# Minibinder designs against 3-deoxy-manno-octulosonate cytidylyltransferase

The target is 3-deoxy-manno-octulosonate cytidylyltransferase.

Target sequence: MYNGKTIFGLVPARGGSKGLPGKNIRPLLGKPLIAWTIEQALSSKYLDRVIVSTDDEEIAEVSKKYGAKVPFVRPKELASDEAKGIDVVLHAIDWIERNNTPYDLILLLQPTSPNRISKDIDNSIELLFQKNARSIVSVCETEHHPYWSNILPHDSCMKDFIRMETMDKNRQEFPTFYRLNGAIYLAYSDYLKINKSFFGNDTFAYQMPIERSIDIDTEIDFRFAECLLRK

Starting binder: LSFLSEEEREEYEEFRDHFSDMFFVLRNSRSKRIVKIVLAIGQKRHRQDMANPIVSPEVKREFSKYLAALEAVYNRVMRERFG

The predicted pose of the binder on its target:
Amino acid sequence: MYNGKTIFGLVPARGGSKGLPGKNIRPLLGKPLIAWTIEQALSSKYLDRVIVSTDDEEIAEVSKKYGAKVPFVRPKELASDEAKGIDVVLHAIDWIERNNTPYDLILLLQPTSPNRISKDIDNSIELLFQKNARSIVSVCETEHHPYWSNILPHDSCMKDFIRMETMDKNRQEFPTFYRLNGAIYLAYSDYLKINKSFFGNDTFAYQMPIERSIDIDTEIDFRFAECLLRK
Amino acid sequence: LSFLSEEEREEYEEFRDHFSDMFFVLRNSRSKRIVKIVLAIGQKRHRQDMANPIVSPEVKREFSKYLAALEAVYNRVMRERFG
Repeated sequence: MYNGKTIFGLVPARGGSKGLPGKNIRPLLGKPLIAWTIEQALSSKYLDRVIVSTDDEEIAEVSKKYGAKVPFVRPKELASDEAKGIDVVLHAIDWIERNNTPYDLILLLQPTSPNRISKDIDNSIELLFQKNARSIVSVCETEHHPYWSNILPHDSCMKDFIRMETMDKNRQEFPTFYRLNGAIYLAYSDYLKINKSFFGNDTFAYQMPIERSIDIDTEIDFRFAECLLRK
Repeated sequence: LSFLSEEEREEYEEFRDHFSDMFFVLRNSRSKRIVKIVLAIGQKRHRQDMANPIVSPEVKREFSKYLAALEAVYNRVMRERFG
């Protein structure tokens, strides 16, 4: 609870993964990947409840072992490759409202961001009230400027690759760019039900350093996360 | 290598595993900031191990060889990838 508002943490973890099979339960420095996020959430000053949304029995068992609640089985249609992340969140909000006391805020915590710390969770919650925001999403500095990135057509033609406003500039003339890092998505539950998105005019960014912004997708990401977390 | 104790062997193996991860990141990262962070982690780890009383002088010399190798890879990466 913060500033009179109740907050629940949601950790989405389906069993299927194309990049790294069994990713969410694979040991990261001897602890299942999802457990890093569960422990960060349980260590928050302000999260009232931590729920895992999963279709997988092993993920559910590991999550309960580390202190998360798994009050439902994620429906099959929400565990497919075609399922939208917002629909997973809306399902959890609906389930909580039908079966428990409603929560004012939801915090989505992807298990693929193990290098996040519980202070990031608490700071993001505080920032929402400081900015009088409807939602907070986390970002980090991008290592590749979008001015030097574009869609490549099938014929590999470069005629439209460089944007006109950037053709006469060098790297030092570009502003700092940021990217979504996937670590924090925070919003009012009623806001999400109406807008079907974490993004809107009243969305503010929580800035995170690159070393806490690892997104686990491949073996290299796993080794990299371990290197940064090892003491 | 010859170890004074099983505890020293375990410290050596943990050190080796940590440096293995550092070398992997240096060779594969496209981030100048991350490459710099990894060197700093290696230097900190080496300082901790030089102060560790259960580690023999022979094993400490091996740790220093690992740090020298890490610094050489770092300098090469900084020159060739980010220079």

All structures and outcomes here come from computed predictions of the interface, not from measurements.

## 1. Positions 14 and 34

The binder takes histidine in place of Glu14, which forms a salt bridge with target Arg230, and glutamate in place of Ile34, which touches target Ile210. Predicted affinity increases greatly over the start, making this the running best.

His14 lies against target Arg230 and hydrogen-bonds to the Lys231 backbone, while Glu34 meets target Phe224. These contacts may outweigh Glu34's repulsion from target Asp221 and a lost salt bridge between binder Arg33 and target Glu141.

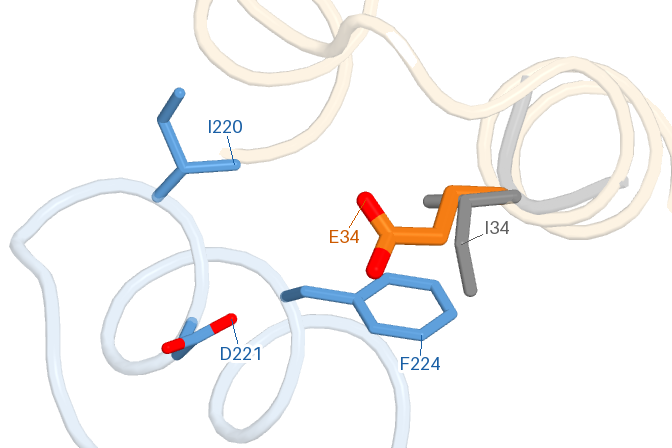
Glutamate (orange) in place of Ile34 (gray, overlaid on the new pose), with target Ile220, Asp221 and Phe224 (blue). Here and below, any dashes link polar atoms that lie close in one sampled model; some don't hold up in repeat predictions, and the text doesn't count them.

## 2. Positions 21 and 28

This design has tyrosine in place of Asp21, which pairs with target Arg223 and Arg230, and leucine in place of Asn28, which touches target Ile220. It underperforms the running best badly in silico. No reliable pose emerges, plausibly because tyrosine cannot replace aspartate's salt bridges, though leucine may contribute.

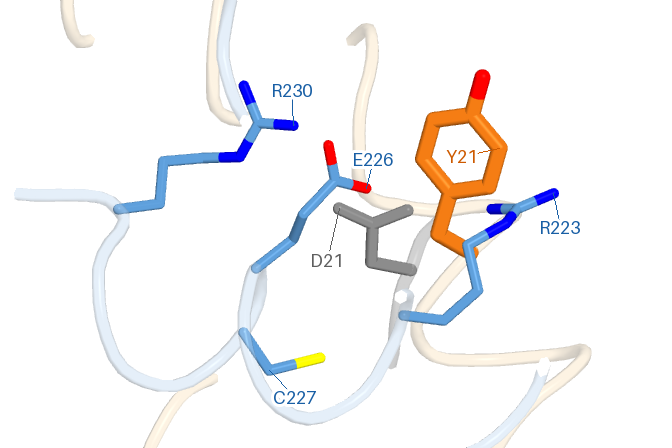
Tyrosine in place of Asp21, overlaid on the earlier pose, with target Arg223 and Arg230.

## 3. Positions 24 and 41

The mutations are arginine in place of Phe24, which rests on target Glu219, Ile220 and Arg223, and valine in place of Ile41, which contacts target Cys227 and Leu228. Computed binding goes down sharply, and the binder's placement is uncertain. Arginine may repel target Arg223, while the shorter valine may loosen hydrophobic packing.

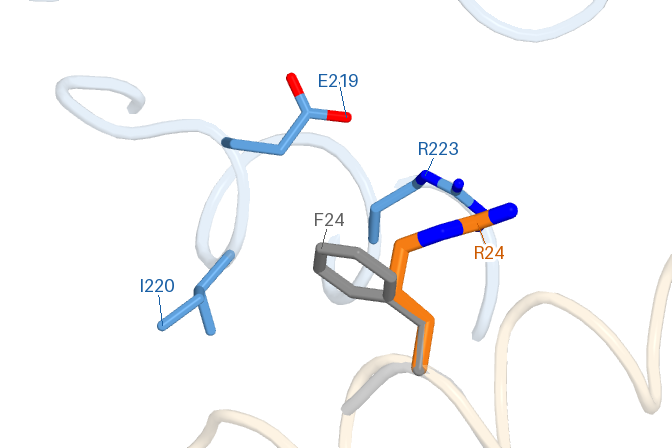
Arginine in place of Phe24, overlaid on the earlier pose, with target Glu219, Ile220 and Arg223.

## 4. Positions 28 and 40

Tyrosine in place of Asn28, a neighbor of target Ile220, accompanies glutamine in place of Ala40, which has no consistent target contact. Predicted affinity is essentially unchanged, and neither mutation is kept. Tyr28 still touches target Ile220 and Gln40 finds no steady partner, which may explain the tie.

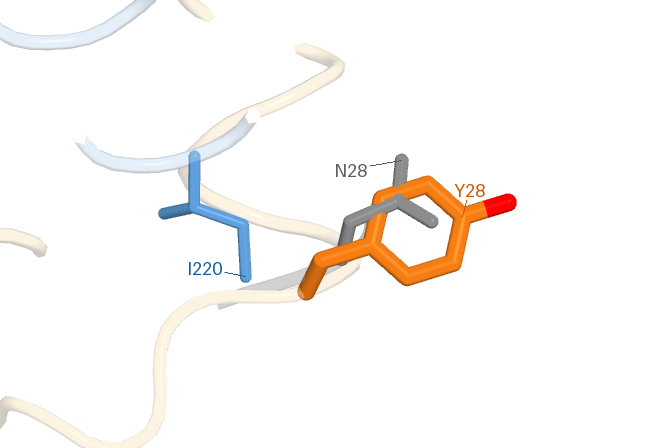
Tyrosine in place of Asn28, with target Ile220.

## 5. Positions 24 and 45

The binder receives valine in place of Phe24, the ring against target Glu219, Ile220 and Arg223, and valine in place of Arg45, which hydrogen-bonds to the target's Lys231 backbone. Computed binding falls far below the running best, with no dependable pose. Valine probably covers less surface than the ring, and its side chain cannot donate arginine's hydrogen bond.

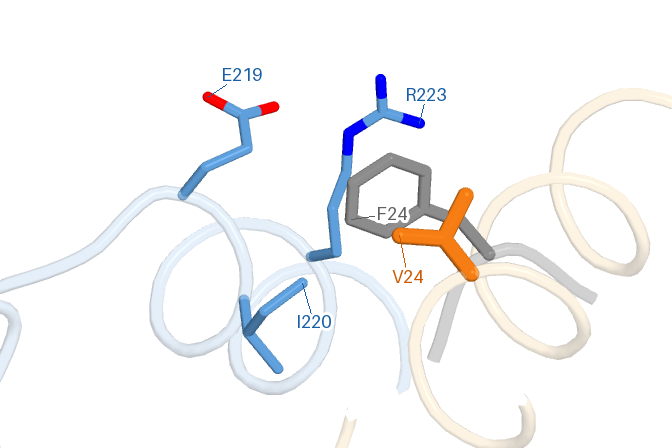
Valine in place of Phe24, with target Glu219, Ile220 and Arg223.

## 6. Positions 28 and 45

Serine in place of Asn28 alters a contact with target Ile220, and proline in place of Arg45 alters one with the target's Lys231 backbone. Predicted affinity decreases steeply, leaving the complex unresolved. Proline lacks a backbone amide hydrogen and may distort the binder's second helix, although serine's effect cannot be separated.

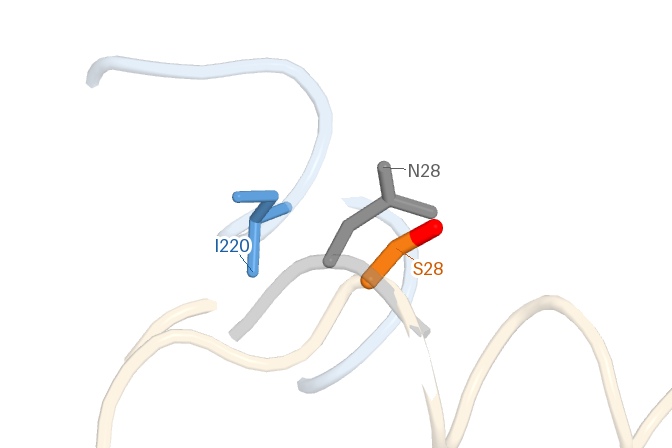
Serine in place of Asn28, overlaid on the earlier pose, with target Ile220.

## 7. Positions 22 and 37

This design puts tryptophan in place of Met22, which grazes target Cys227, and phenylalanine in place of Ile37, which sits against target Phe224. In silico it underperforms by a wide margin. Its contacts cannot be assigned confidently, but either bulky ring might crowd the interface.

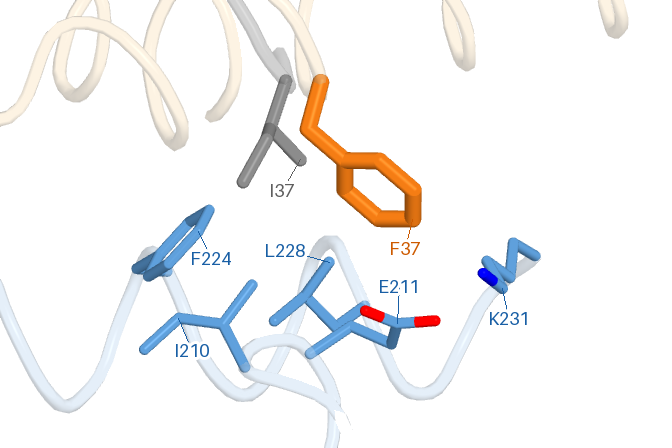
Phenylalanine in place of Ile37, with target Ile210, Phe224 and Leu228.

## 8. Positions 14 and 34

The binder takes aspartate in place of His14, which contacts target Arg230 and the Lys231 backbone, and valine in place of Glu34, which touches target Phe224 near Asp221. Computed binding goes up, and both mutations enter the running best.

Asp14 forms a salt bridge with target Arg230, and Val34 retains the contact with target Phe224 without bringing a negative charge near Asp221. Either change could explain the gain, which comes despite binder Arg45 losing its hydrogen bond to target Lys231.

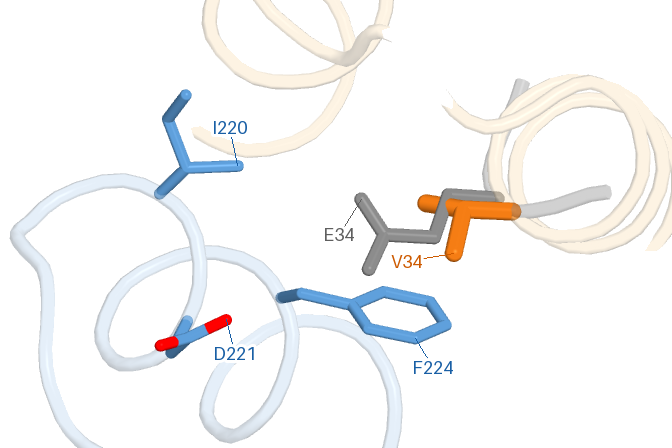
Valine in place of Glu34, with target Ile220, Asp221 and Phe224.

## 9. Positions 14 and 24

Glutamate in place of Asp14 lengthens a partner of target Arg230, while methionine in place of Phe24 replaces the ring on target Glu219, Ile220 and Arg223. Predicted affinity decreases greatly, and no pose is trustworthy. Since Glu14 can pair with target Arg230 in the starting design, losing the ring seems the likelier cause.

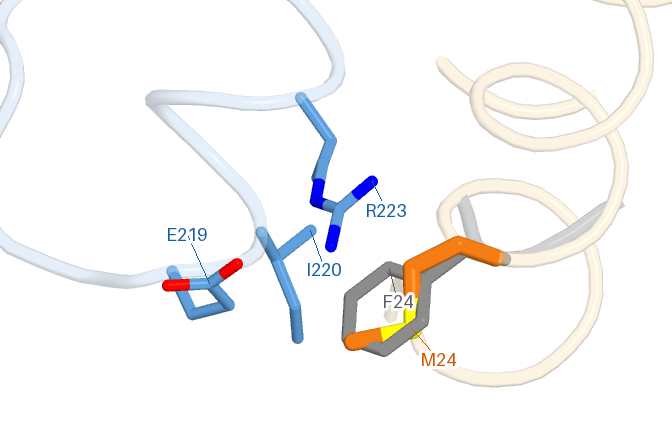
Methionine in place of Phe24, with target Glu219, Ile220 and Arg223.

## 10. Positions 17 and 21

The mutations are glutamate in place of Asp17, which brushes target Arg230, and leucine in place of Asp21, which forms a salt bridge with target Arg223 near Glu226. The design heavily underperforms the running best in silico.

Glu17 gains a salt bridge with target Arg230, and Leu21 lies against target Arg223, Glu226 and Cys227. These contacts apparently cannot compensate for removing an acid from beside the target's arginines.

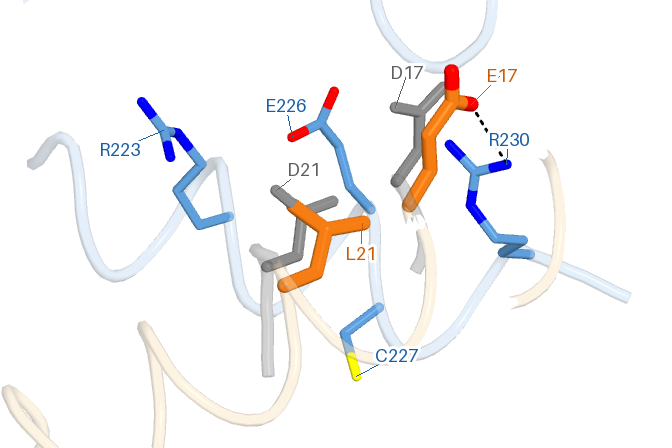
Leucine in place of Asp21 and glutamate in place of Asp17, with target Arg223, Glu226, Cys227 and Arg230.

## 11. Positions 21 and 37

Here the binder has glutamate in place of Asp21, the partner of target Arg223, and tryptophan in place of Ile37, which meets target Phe224. Computed binding drops a long way, with no settled placement. Charge is conserved, so glutamate's extra length or tryptophan's bulk may be responsible.

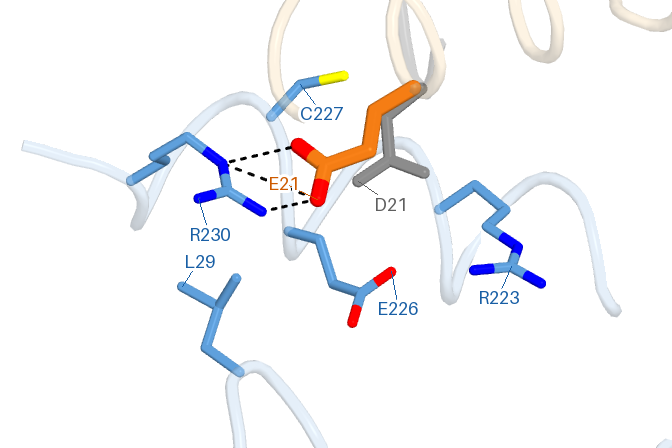
Glutamate in place of Asp21, with target Arg223, Glu226 and Arg230.

## 12. Positions 37 and 48

Threonine in place of Ile37, which contacts target Phe224, comes with alanine in place of Gln48, which only skims target Lys231. Computed binding holds about level, so the running best stands. Thr37 still reaches target Phe224, and Ala48 has no lasting contact, suggesting that both positions tolerate smaller side chains.

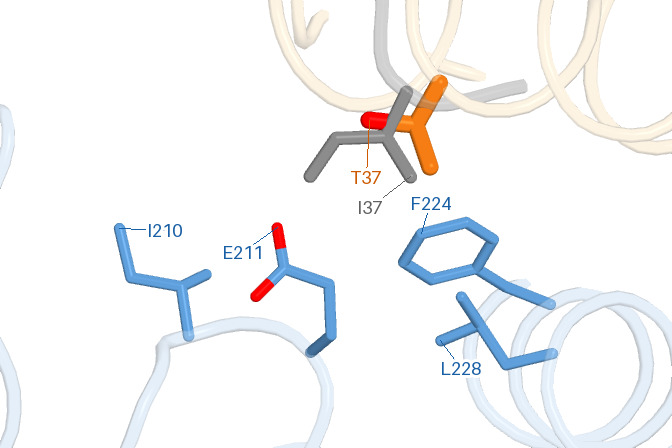
Threonine in place of Ile37, with target Ile210, Phe224 and Leu228.

## 13. Positions 18 and 34

This design carries tyrosine in place of His18, which hydrogen-bonds to the target's Cys227 backbone and touches Arg230, and leucine in place of Val34, which rests on target Phe224. A large decrease in predicted affinity follows, and the pose is uncertain. Tyrosine may not reproduce histidine's hydrogen-bond geometry, or leucine may fit less well.

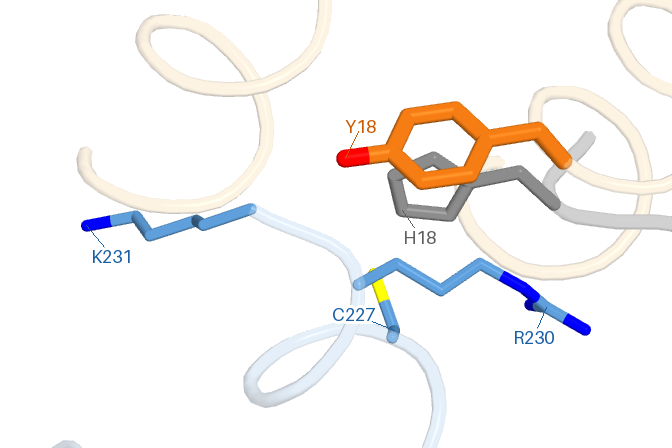
Tyrosine in place of His18, with target Cys227, Arg230 and Lys231.

## 14. Positions 24 and 37

The binder receives tyrosine in place of Phe24, which covers target Glu219, Ile220 and Arg223, and methionine in place of Ile37, which touches target Phe224. The design outperforms the running best in silico and replaces it.

Tyr24 preserves the ring's contacts, while Met37 reaches target Ile210 and Glu211 as well as Phe224. Methionine's flexible reach is a plausible reason, though neither mutation is tested alone.

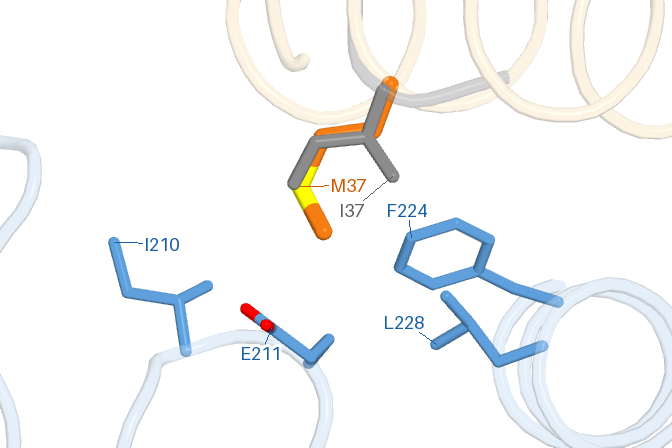
Methionine in place of Ile37, with target Ile210, Glu211 and Phe224.

## 15. Positions 24 and 32

The mutations are asparagine in place of Tyr24, which lies across target Glu219, Ile220 and Arg223, and tyrosine in place of Lys32, which scarcely reaches target Glu143. Computed binding goes down severely, without a credible pose. A small polar amide probably cannot supply the ring's packing, consistent with the other nonaromatic replacements at position 24.

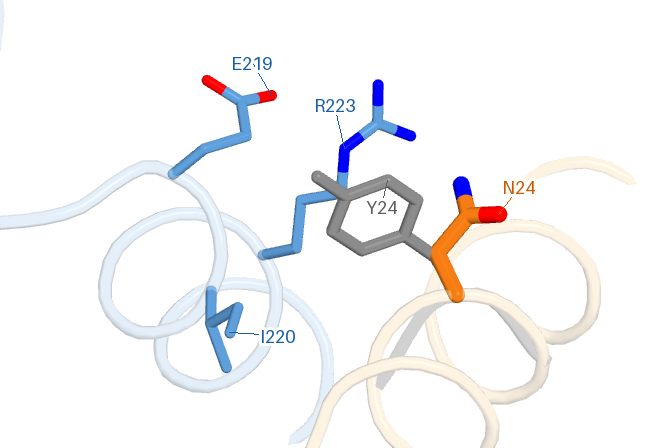
Asparagine in place of Tyr24, overlaid on the earlier pose, with target Glu219, Ile220 and Arg223.

## 16. Positions 11 and 29

Leucine in place of Glu11, which has no regular target partner, joins aspartate in place of Ser29, a loop residue grazing target Ile220. Predicted affinity decreases sharply, and the binder cannot be placed reliably. The sparse original contacts do not explain this loss.

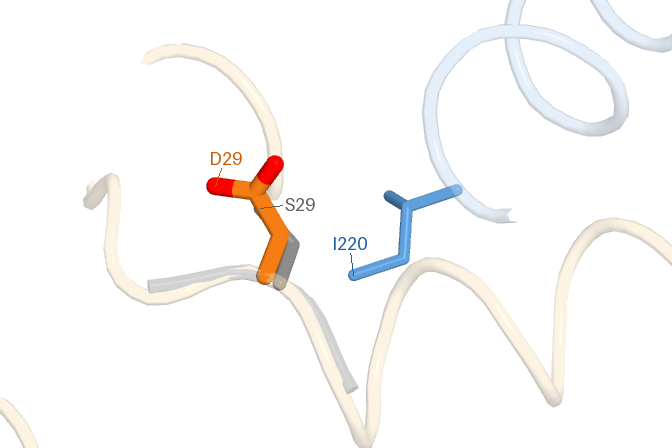
Aspartate in place of Ser29, overlaid on the earlier pose, with target Ile220.

## The best design and what the predictions favor

Design 14 is the best overall and far outperforms the start in silico, differing from it by Asp14, Tyr24, Val34 and Met37.

Final binder: LSFLSEEEREEYEDFRDHFSDMFYVLRNSRSKRVVKMVLAIGQKRHRQDMANPIVSPEVKREFSKYLAALEAVYNRVMRERFG

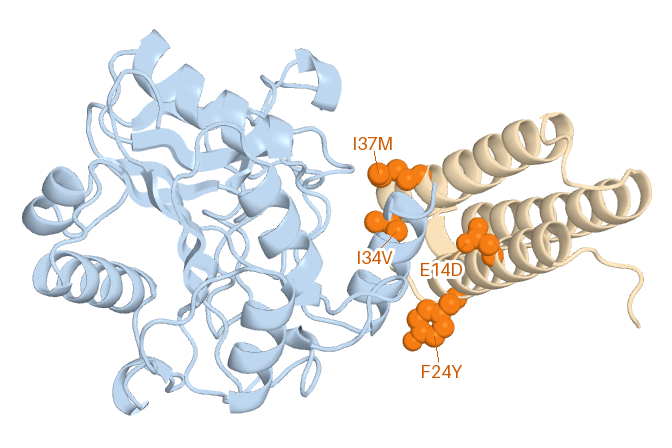
The final complex, with the target pale blue, the binder pale orange and side chains that differ from the start as orange spheres.

Because mutations come in pairs, individual preferences are inferences. On the binder's first helix, the predictions favor aspartates at 14 and 21 facing target Arg230 and Arg223, histidine at 18 for the target's Cys227 backbone, and tyrosine or phenylalanine at 24 over target Glu219, Ile220 and Arg223.

On the second helix, they favor nonpolar side chains: valine at 34 against target Phe224, methionine at 37 spanning target Ile210 and Phe224, and the retained isoleucine at 41 against target Cys227 and Leu228. Binder Val25 and Val38 complete the packing around target Phe224.

The predictions argue against losing the ring at binder position 24, replacing Asp21 or His18, putting large aromatics at 37, or introducing proline at 45.